# Nanobody design against a DUF6756 family protein

The target is a DUF6756 family protein from a Pelagibius species.

Target sequence: MNTDLLANLRATVETLPAVKELESAKAQALVDNIAQKYVRDRGCIWWWENLAVAARTIDYGDSGAFGTIVKLTGPNPVVSLIVSDDEPEPWPVFKGPLSDVLHVVGEQWFFEYLLVDETENWCIFDTHHNRLVIAGDL

Starting nanobody, numbered sequentially along the chain: DVQLVESGGGVVQPGGSLRLSCVASGYSLSADIVGWYRQAPGKEREKVAHIIGWVFIFYADSAKGRFTISRDESKNTVYLQMNSLRPEDTAAYYCRARDNSGYDDYWGQGTLVTVSS

Backbone model:
Amino acid sequence: MNTDLLANLRATVETLPAVKELESAKAQALVDNIAQKYVRDRGCIWWWENLAVAARTIDYGDSGAFGTIVKLTGPNPVVSLIVSDDEPEPWPVFKGPLSDVLHVVGEQWFFEYLLVDETENWCIFDTHHNRLVIAGDL
Amino acid sequence: DVQLVESGGGVVQPGGSLRLSCVASGYSLSADIVGWYRQAPGKEREKVAHIIGWVFIFYADSAKGRFTISRDESKNTVYLQMNSLRPEDTAAYYCRARDNSGYDDYWGQGTLVTVSS
Repeated sequence: MNTDLLANLRATVETLPAVKELESAKAQALVDNIAQKYVRDRGCIWWWENLAVAARTIDYGDSGAFGTIVKLTGPNPVVSLIVSDDEPEPWPVFKGPLSDVLHVVGEQWFFEYLLVDETENWCIFDTHHNRLVIAGDL
Repeated sequence: DVQLVESGGGVVQPGGSLRLSCVASGYSLSADIVGWYRQAPGKEREKVAHIIGWVFIFYADSAKGRFTISRDESKNTVYLQMNSLRPEDTAAYYCRARDNSGYDDYWGQGTLVTVSS
């Protein structure tokens, strides 16, 4: 994990009381569950290229990545942010309302991440190539 | 390329109001984060207000309750309505638009706001 990225994420999260960093064991359990449910080869750097389930691909369009995410999820669900950052596991996880989570992401320079439904029914990968990849019921 | 042009700055008395405009020229604005920054003489540039995903709005503590950011999609324009202005709001105000990928990061040239009696 890039230590500058992690420090900047944590500094931003400190300003947002509704966002929490998950403890390592809980973060790992979430990541394990998502990998088991959706991913064919979890050793791969880009999980969205190695899904075990059918996935949707949606181009960002005029709304950009964040606007497209908001259109897909509706009005402000609680989500988990998994910070993969092109790094092998383990990955930090932050949980909170989508509005605050996108604020956390938007305060950083570019990094790889995925968003996960609070009940683990879907995940969204931002490919940073003008499209989202979506697995699960969304 | 997107060019951002701010307008609406000027000199106003304390307690007054101004509305700043930021127009994206040449192309439809497609950005993840759009908003306003300001820089007073001798100080670092600071966030004032921004729209994330064209839906979520955040204000700096200094702006809350006094400033309102909004968007007119048909005019490709973002506004900052500034009410109850104070001398400490005196600054150059800049519009910024960027995507989360970091490839597109545009700044306007700034518009000056002076609050004095």

Every structure and outcome we discuss is computed rather than measured, and each effect comes from comparing how predicted interfaces are rated.

## I52F, N100W and S101Y

We begin with I52F in the binder's CDR2, plus N100W and S101Y in CDR3, a combination predicted to be severely damaging. In the starting design, our baseline, Ile52 rests against the target's Phe66, Leu102 and His103, and binder Asn100 also meets Phe66. With the aromatic side chains in place, the nanobody has no reliable position on the target. Crowding is a reasonable guess, but we cannot single out one change. We keep the starting design.

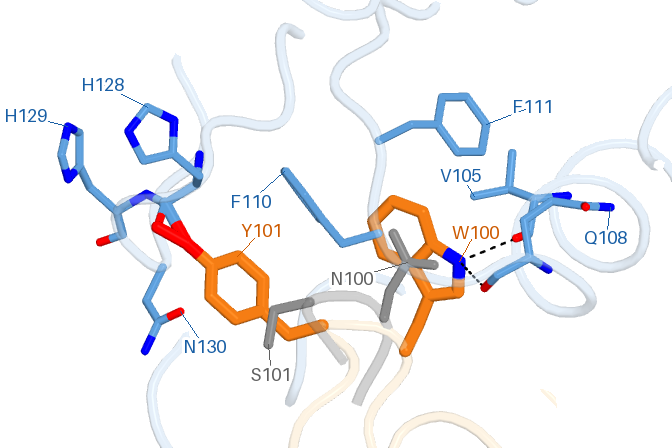
N100W and S101Y near target Val105, Phe110 and Asn130, with old side chains in gray, new ones in orange and target residues in blue. Dashes in these pictures mark polar contacts in a single prediction; a bond that most other predictions lack is treated as absent in the text.

## G102R, Y103N and D104V

Further along CDR3, this candidate makes G102R, Y103N and D104V. It is expected to enhance affinity. Binder Tyr103 has no lasting partner, whereas Asn103 lies against target Trp109 and hydrogen-bonds to the backbone of Phe110. The binder's Arg102 only grazes the target, and position 104 makes no consistent contact in either form.

Elsewhere, binder Ser101 gains contact with target Tyr60, although binder Ser30 loses its hydrogen bond to target Gly61. A short amide suits exposed backbone, which may explain part of the gain. We carry all three changes into the new baseline.

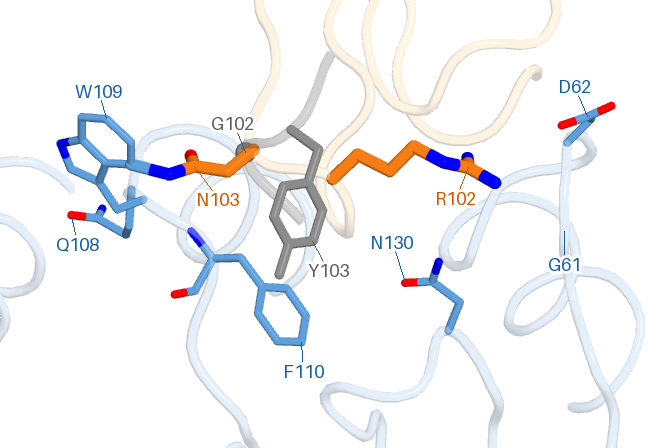
Y103N and G102R near target Gly61, Trp109 and Phe110, with the old binder laid onto the new pose.

## F58Y and N103P

Now take F58Y in CDR2 with N103P in CDR3. The pair is expected to reduce affinity. Binder Phe58 sits against the target's Ser99, Asp100 and His103, while tyrosine only brushes Leu16 and His103. Binder Pro103, which cannot donate a hydrogen bond, loses the link to the backbone of target Phe110. Either loss could matter, and we keep neither change.

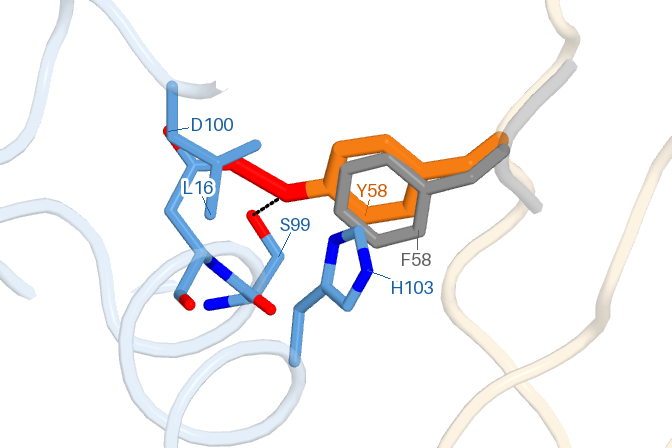
F58Y beside target Leu16, Ser99, Asp100 and His103.

## R96Y, R98N and N100E

The CDR3 changes R96Y, R98N and N100E are together predicted to be highly damaging. In the baseline, Arg96 forms a salt bridge with target Glu107, and binder Arg98 hydrogen-bonds to the backbone of target Gly106 and Gln108. The candidate yields no trustworthy complex. Removing two positive charges and adding a negative one may be unfavorable near Glu107, but that is an inference. The baseline stands.

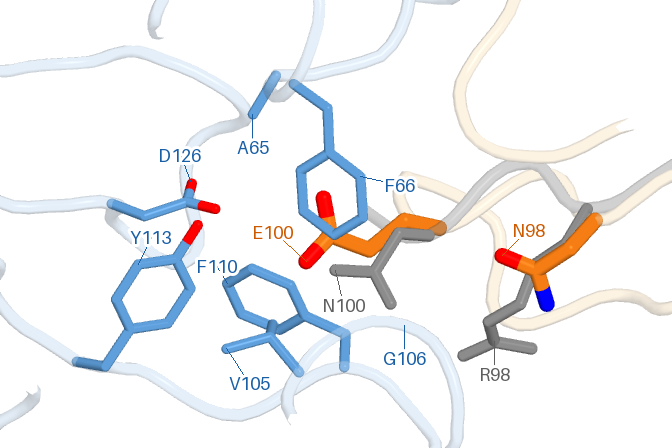
N100E and R98N among target Phe66, Val105, Gly106 and Phe110.

## N100I and S101A

With N100I and S101A, two polar CDR3 residues become nonpolar, and the result is predicted to be damaging. Binder Ile100 meets target Phe66 just as asparagine does, finding no new partner. Binder Ala101 still touches target Tyr60, but gives up serine's contact with Phe110 and its hydrogen bond to Asn130. The missing hydroxyl is a plausible cost, and we drop both changes.

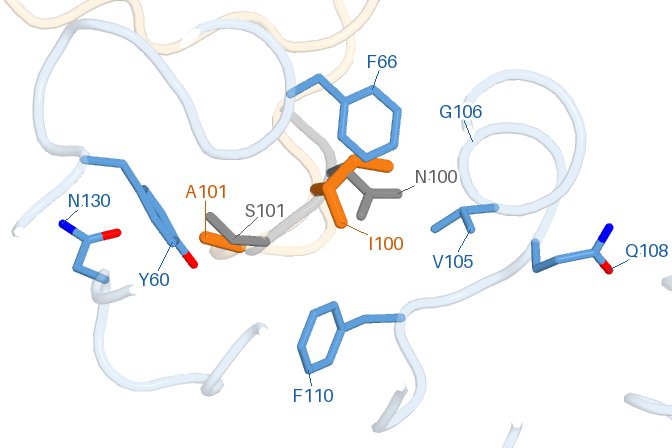
N100I and S101A with target Tyr60, Phe66, Phe110 and Asn130.

## I33V, R98F and N100Q

Here we combine I33V in CDR1 with R98F and N100Q in CDR3, and the set is predicted to be advantageous. Binder Phe98 trades arginine's hydrogen bonds for packing against the target's Gly106, Gln108 and Trp109. Binder Gln100, one methylene longer than asparagine, keeps target Phe66, reaches Val105, Gly106, Trp109 and Phe110, and hydrogen-bonds to the backbone of Trp109. The binder's smaller Val33 stays on target Gly106 but draws back from Phe66.

Glutamine seems to offer extra reach while keeping a polar tip, though the changes share the credit. All three enter the baseline.

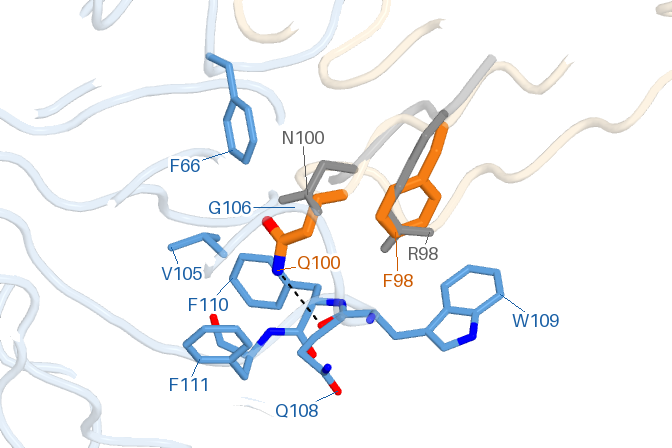
N100Q and R98F with target Phe66, Gly106, Gln108, Trp109 and Phe110.

## I52S and D99Y

I52S in CDR2 and D99Y in CDR3, taken together, are expected to enhance affinity. That may surprise you, because binder Ser52 gives up isoleucine's hydrophobic packing and only skims target Phe66. But look at its neighbors: binder His50 now meets target His103, Val55 meets target Val70, and Phe56 regains target Leu102. Perhaps the smaller residue lets CDR2 settle against these helices.

Meanwhile, binder Tyr99 leans on target Ser63, replacing aspartate's hydrogen bond to the backbone of Gly64. Some other contacts are lost, but this candidate becomes our baseline.

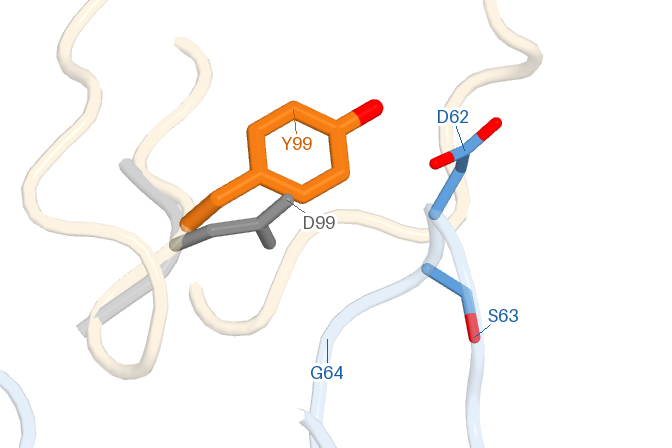
D99Y next to target Asp62, Ser63 and Gly64.

## F56L and F98H

This candidate replaces two binder phenylalanines through F56L and F98H. It is expected to reduce affinity sharply. Phe56 spans the target's Val70, Asn76, Leu98, Ser99 and Leu102. Leucine reaches Val70, Pro75 and Ser99 but misses the target's leucines, suggesting that it fills this largely hydrophobic patch less well.

Binder His98 stays engaged, even hydrogen-bonding to the backbone of target Gly106 and Gln108, yet nearby binder Gln100 loses target Phe66. We retain both phenylalanines.

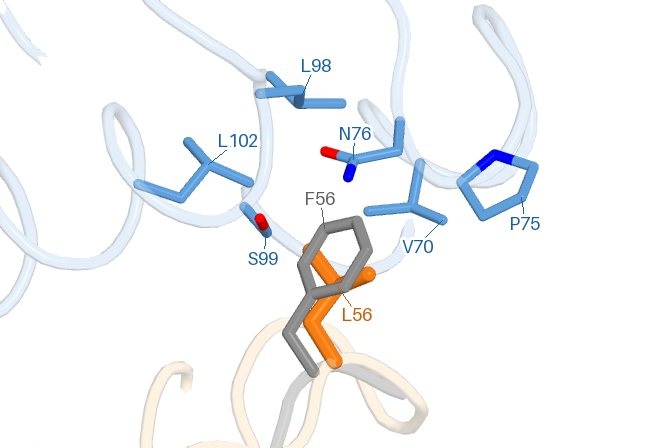
F56L among target Val70, Pro75, Asn76, Leu98, Ser99 and Leu102.

## D32N and G53V

Next come D32N in CDR1 and G53V in CDR2, which are predicted to be very damaging. No dependable binding arrangement emerges, so we reason from the baseline, which we keep. There, Asp32 hydrogen-bonds to the backbone of target Ala65 and Phe66 at the start of a helix, where a carboxylate generally fits better than a neutral amide. Binder Gly53 lightly touches target Phe66, Gly67 and Val70, and may have no room for a side chain.

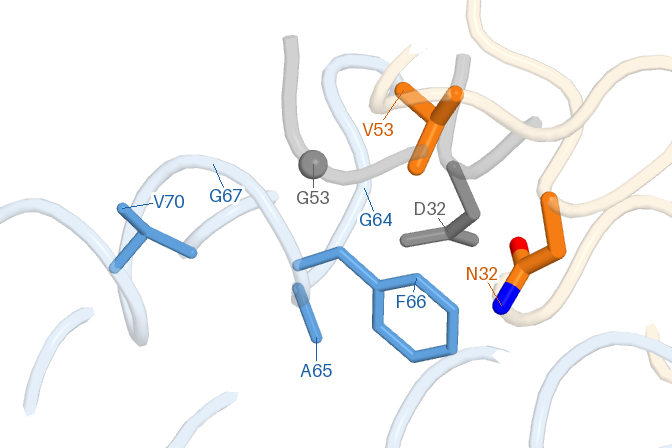
D32N and G53V beside target Gly64, Ala65, Phe66, Gly67 and Val70.

## Y27S, V33F and Y99K

Put Y27S and V33F in CDR1 together with Y99K in CDR3, and the candidate is expected to reduce affinity greatly. Binder Ser27 loses tyrosine's contact with target Asp62, and binder Lys99 loses the one with target Ser63. The binder's Phe33 actually touches more of the target, and its Arg102 gains a salt bridge to Asp62. However, binder Gln100 comes away from target Phe66 and Val105, possibly displaced by the new ring. Added contacts need not mean a better interface, and we stay with the baseline.

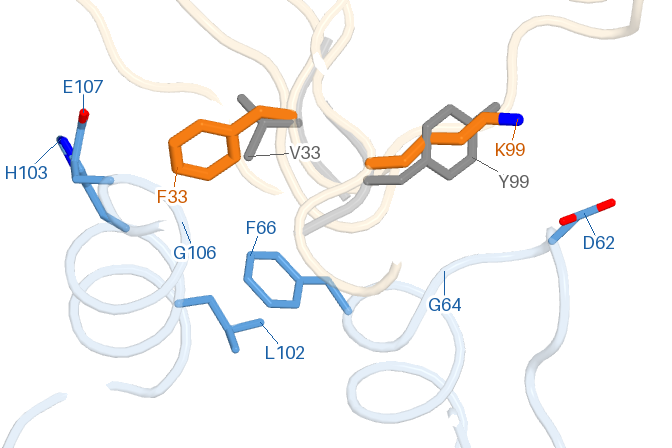
V33F and Y99K with target Asp62, Phe66, His103, Gly106 and Glu107.

## Y27I, W54G and F98V

Y27I, W54G and F98V put one change in each CDR, and the combination is predicted to be damaging. Binder Ile27 no longer holds target Asp62. Binder Val98 just grazes target Gly106, where phenylalanine also covers Gln108 and Trp109. The binder's Trp54 has only a glancing contact with target Gly67 to lose, so the rings at 27 and 98 look like the costlier losses. Nothing is carried forward.

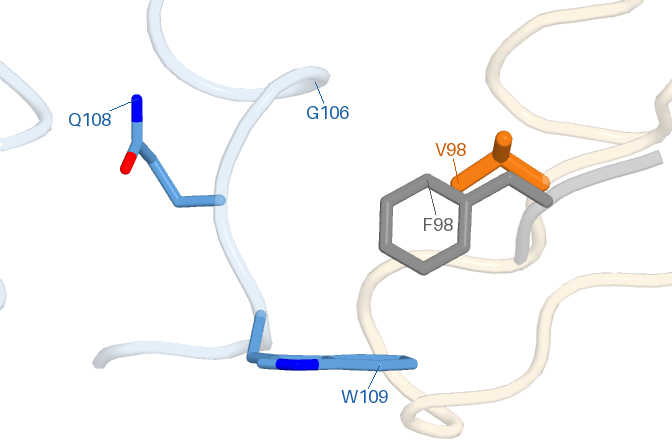
F98V facing target Gly106, Gln108 and Trp109.

## S30P, F56W and F58L

We turn to S30P in CDR1, with F56W and F58L in CDR2. These are predicted to be severely damaging, and the nanobody can no longer be placed with confidence. In the baseline, the backbone of Ser30 hydrogen-bonds to that of target Gly64, an arrangement proline could disturb. Tryptophan may be too large for the patch under binder Phe56, and leucine removes the ring lying on target His103. We cannot separate these possibilities, and the baseline holds.

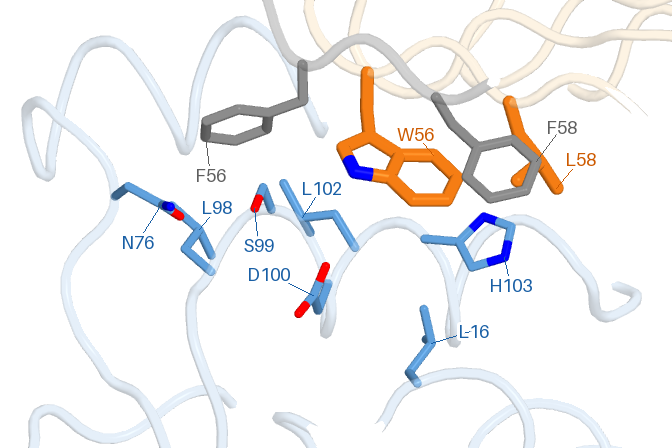
F56W and F58L near target Asn76, Leu98, Leu102 and His103.

## G53F and N103Y

The pairing of G53F in CDR2 and N103Y in CDR3 is expected to reduce affinity substantially. It gives no credible complex, and we set it aside. Replacing binder Asn103 removes the residue that hydrogen-bonds to target Phe110. Still, the starting design has a defined interface with Tyr103, so suspicion falls more on forcing a ring into binder position 53, close to the target's helix.

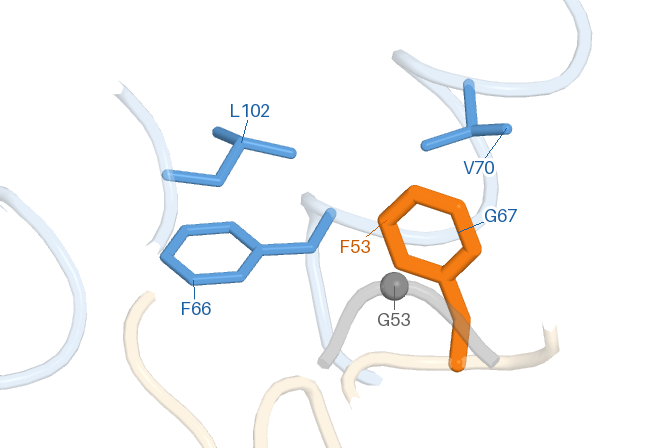
G53F near target Phe66, Gly67, Val70 and Leu102, with the variant laid onto the earlier design's pose.

## G53P, W54Y and F56H

Within CDR2, this candidate makes G53P, W54Y and F56H, and it is predicted to be highly damaging. Its position on the target is too uncertain for us to read new contacts. Proline may forbid a backbone shape that binder Gly53 allows, while histidine is a more polar partner than phenylalanine for the target's Val70, Leu98 and Leu102. The baseline is unchanged.

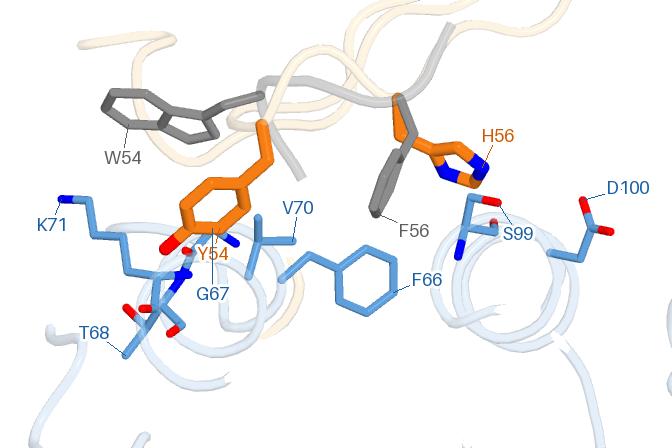
F56H and W54Y near target Gly67, Val70, Lys71 and Ser99, with the variant superimposed on the earlier design's pose.

## W54G and D105E

W54G returns in CDR2, this time with D105E in CDR3, and the pair is predicted to be advantageous. Binder Gly54 has no stable contact, and binder Glu105 rests on target Trp109 just as aspartate does. Binder Gln100 even loses target Val105, so the contacts do not explain the gain. We adopt both changes, and we learn that a change from a losing combination can also belong to a winning one.

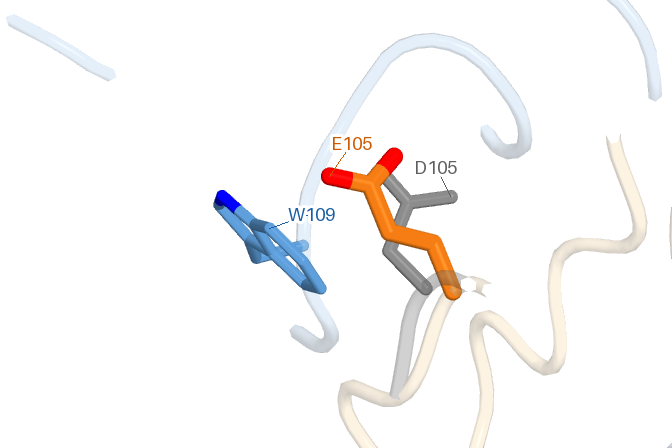
D105E beside target Trp109.

## G53L, V55F and N103V

Now consider G53L and V55F in CDR2, with N103V in CDR3. They are expected to reduce affinity steeply, leaving no convincing bound structure. In the baseline, Gly53 and Val55 both lie by target Val70, so enlarging them may crowd that helix. Valine at binder position 103 also lacks the amide that seems to suit the backbone of target Phe110. We keep none of these changes.

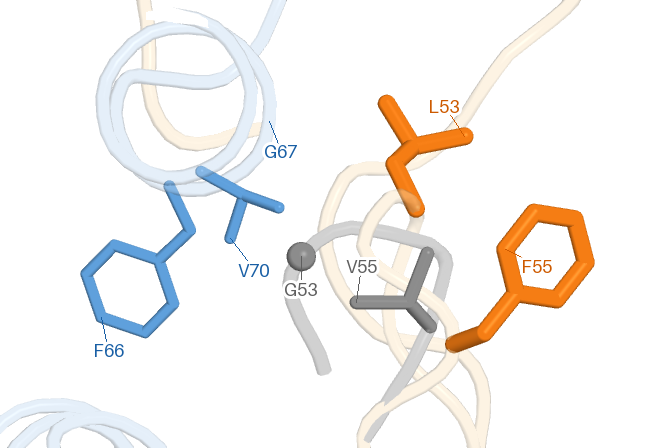
G53L and V55F near target Phe66, Gly67 and Val70, with the variant overlaid on the earlier design's pose.

## I33V, I52S, W54G, R98F, D99Y, N100Q, G102R, Y103N, D104V and D105E

These accumulated changes define the best design overall, the baseline reached with W54G and D105E. Together they are predicted to be strongly advantageous over the start, and the interface is modelled with confidence.

Final sequence: DVQLVESGGGVVQPGGSLRLSCVASGYSLSADVVGWYRQAPGKEREKVAHISGGVFIFYADSAKGRFTISRDESKNTVYLQMNSLRPEDTAAYYCRAFYQSRNVEYWGQGTLVTVSS

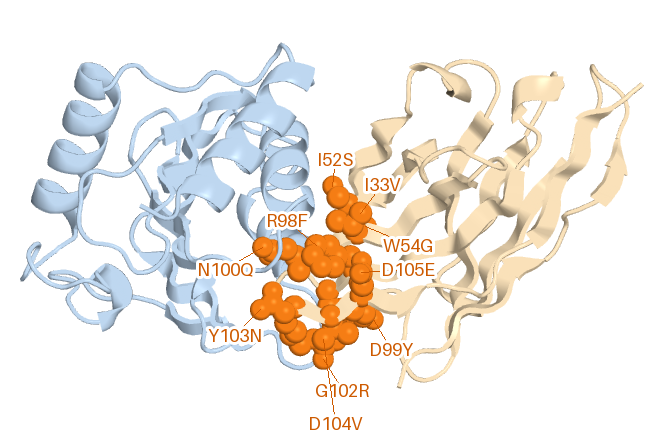
The whole final complex, with the target in pale blue, the binder in pale orange and side chains that differ from the start as orange spheres.

So what does this target want from a binder? The predictions favor hydrophobic and aromatic side chains against its helices: binder Phe56 on the patch around target Val70, Leu98 and Leu102, binder Val55 alongside, and binder His50 and Phe58 on target His103. Framework Lys47 adds a salt bridge to target Glu107.

Where the target exposes backbone, they favor polar partners: binder Asp32 for target Ala65 and Phe66, the backbone of Ser30 for target Gly64, and Gln100 and Asn103 for the target loop from Gln108 to Phe110. Around these, the favored design lays Phe98 against target Trp109, Tyr27 and Arg102 against target Asp62, and Ser101 against target Tyr60.

They also favor small residues at binder positions 33 and 52 to 54. Every candidate that replaces Gly53 fares far worse, as does every one that replaces Phe56, although always alongside other changes. With that caution, the predictions argue against adding bulk where CDR2 approaches the target's helix, putting proline in the contacting loops, and giving up the binder's Tyr27, Phe56 or Phe98.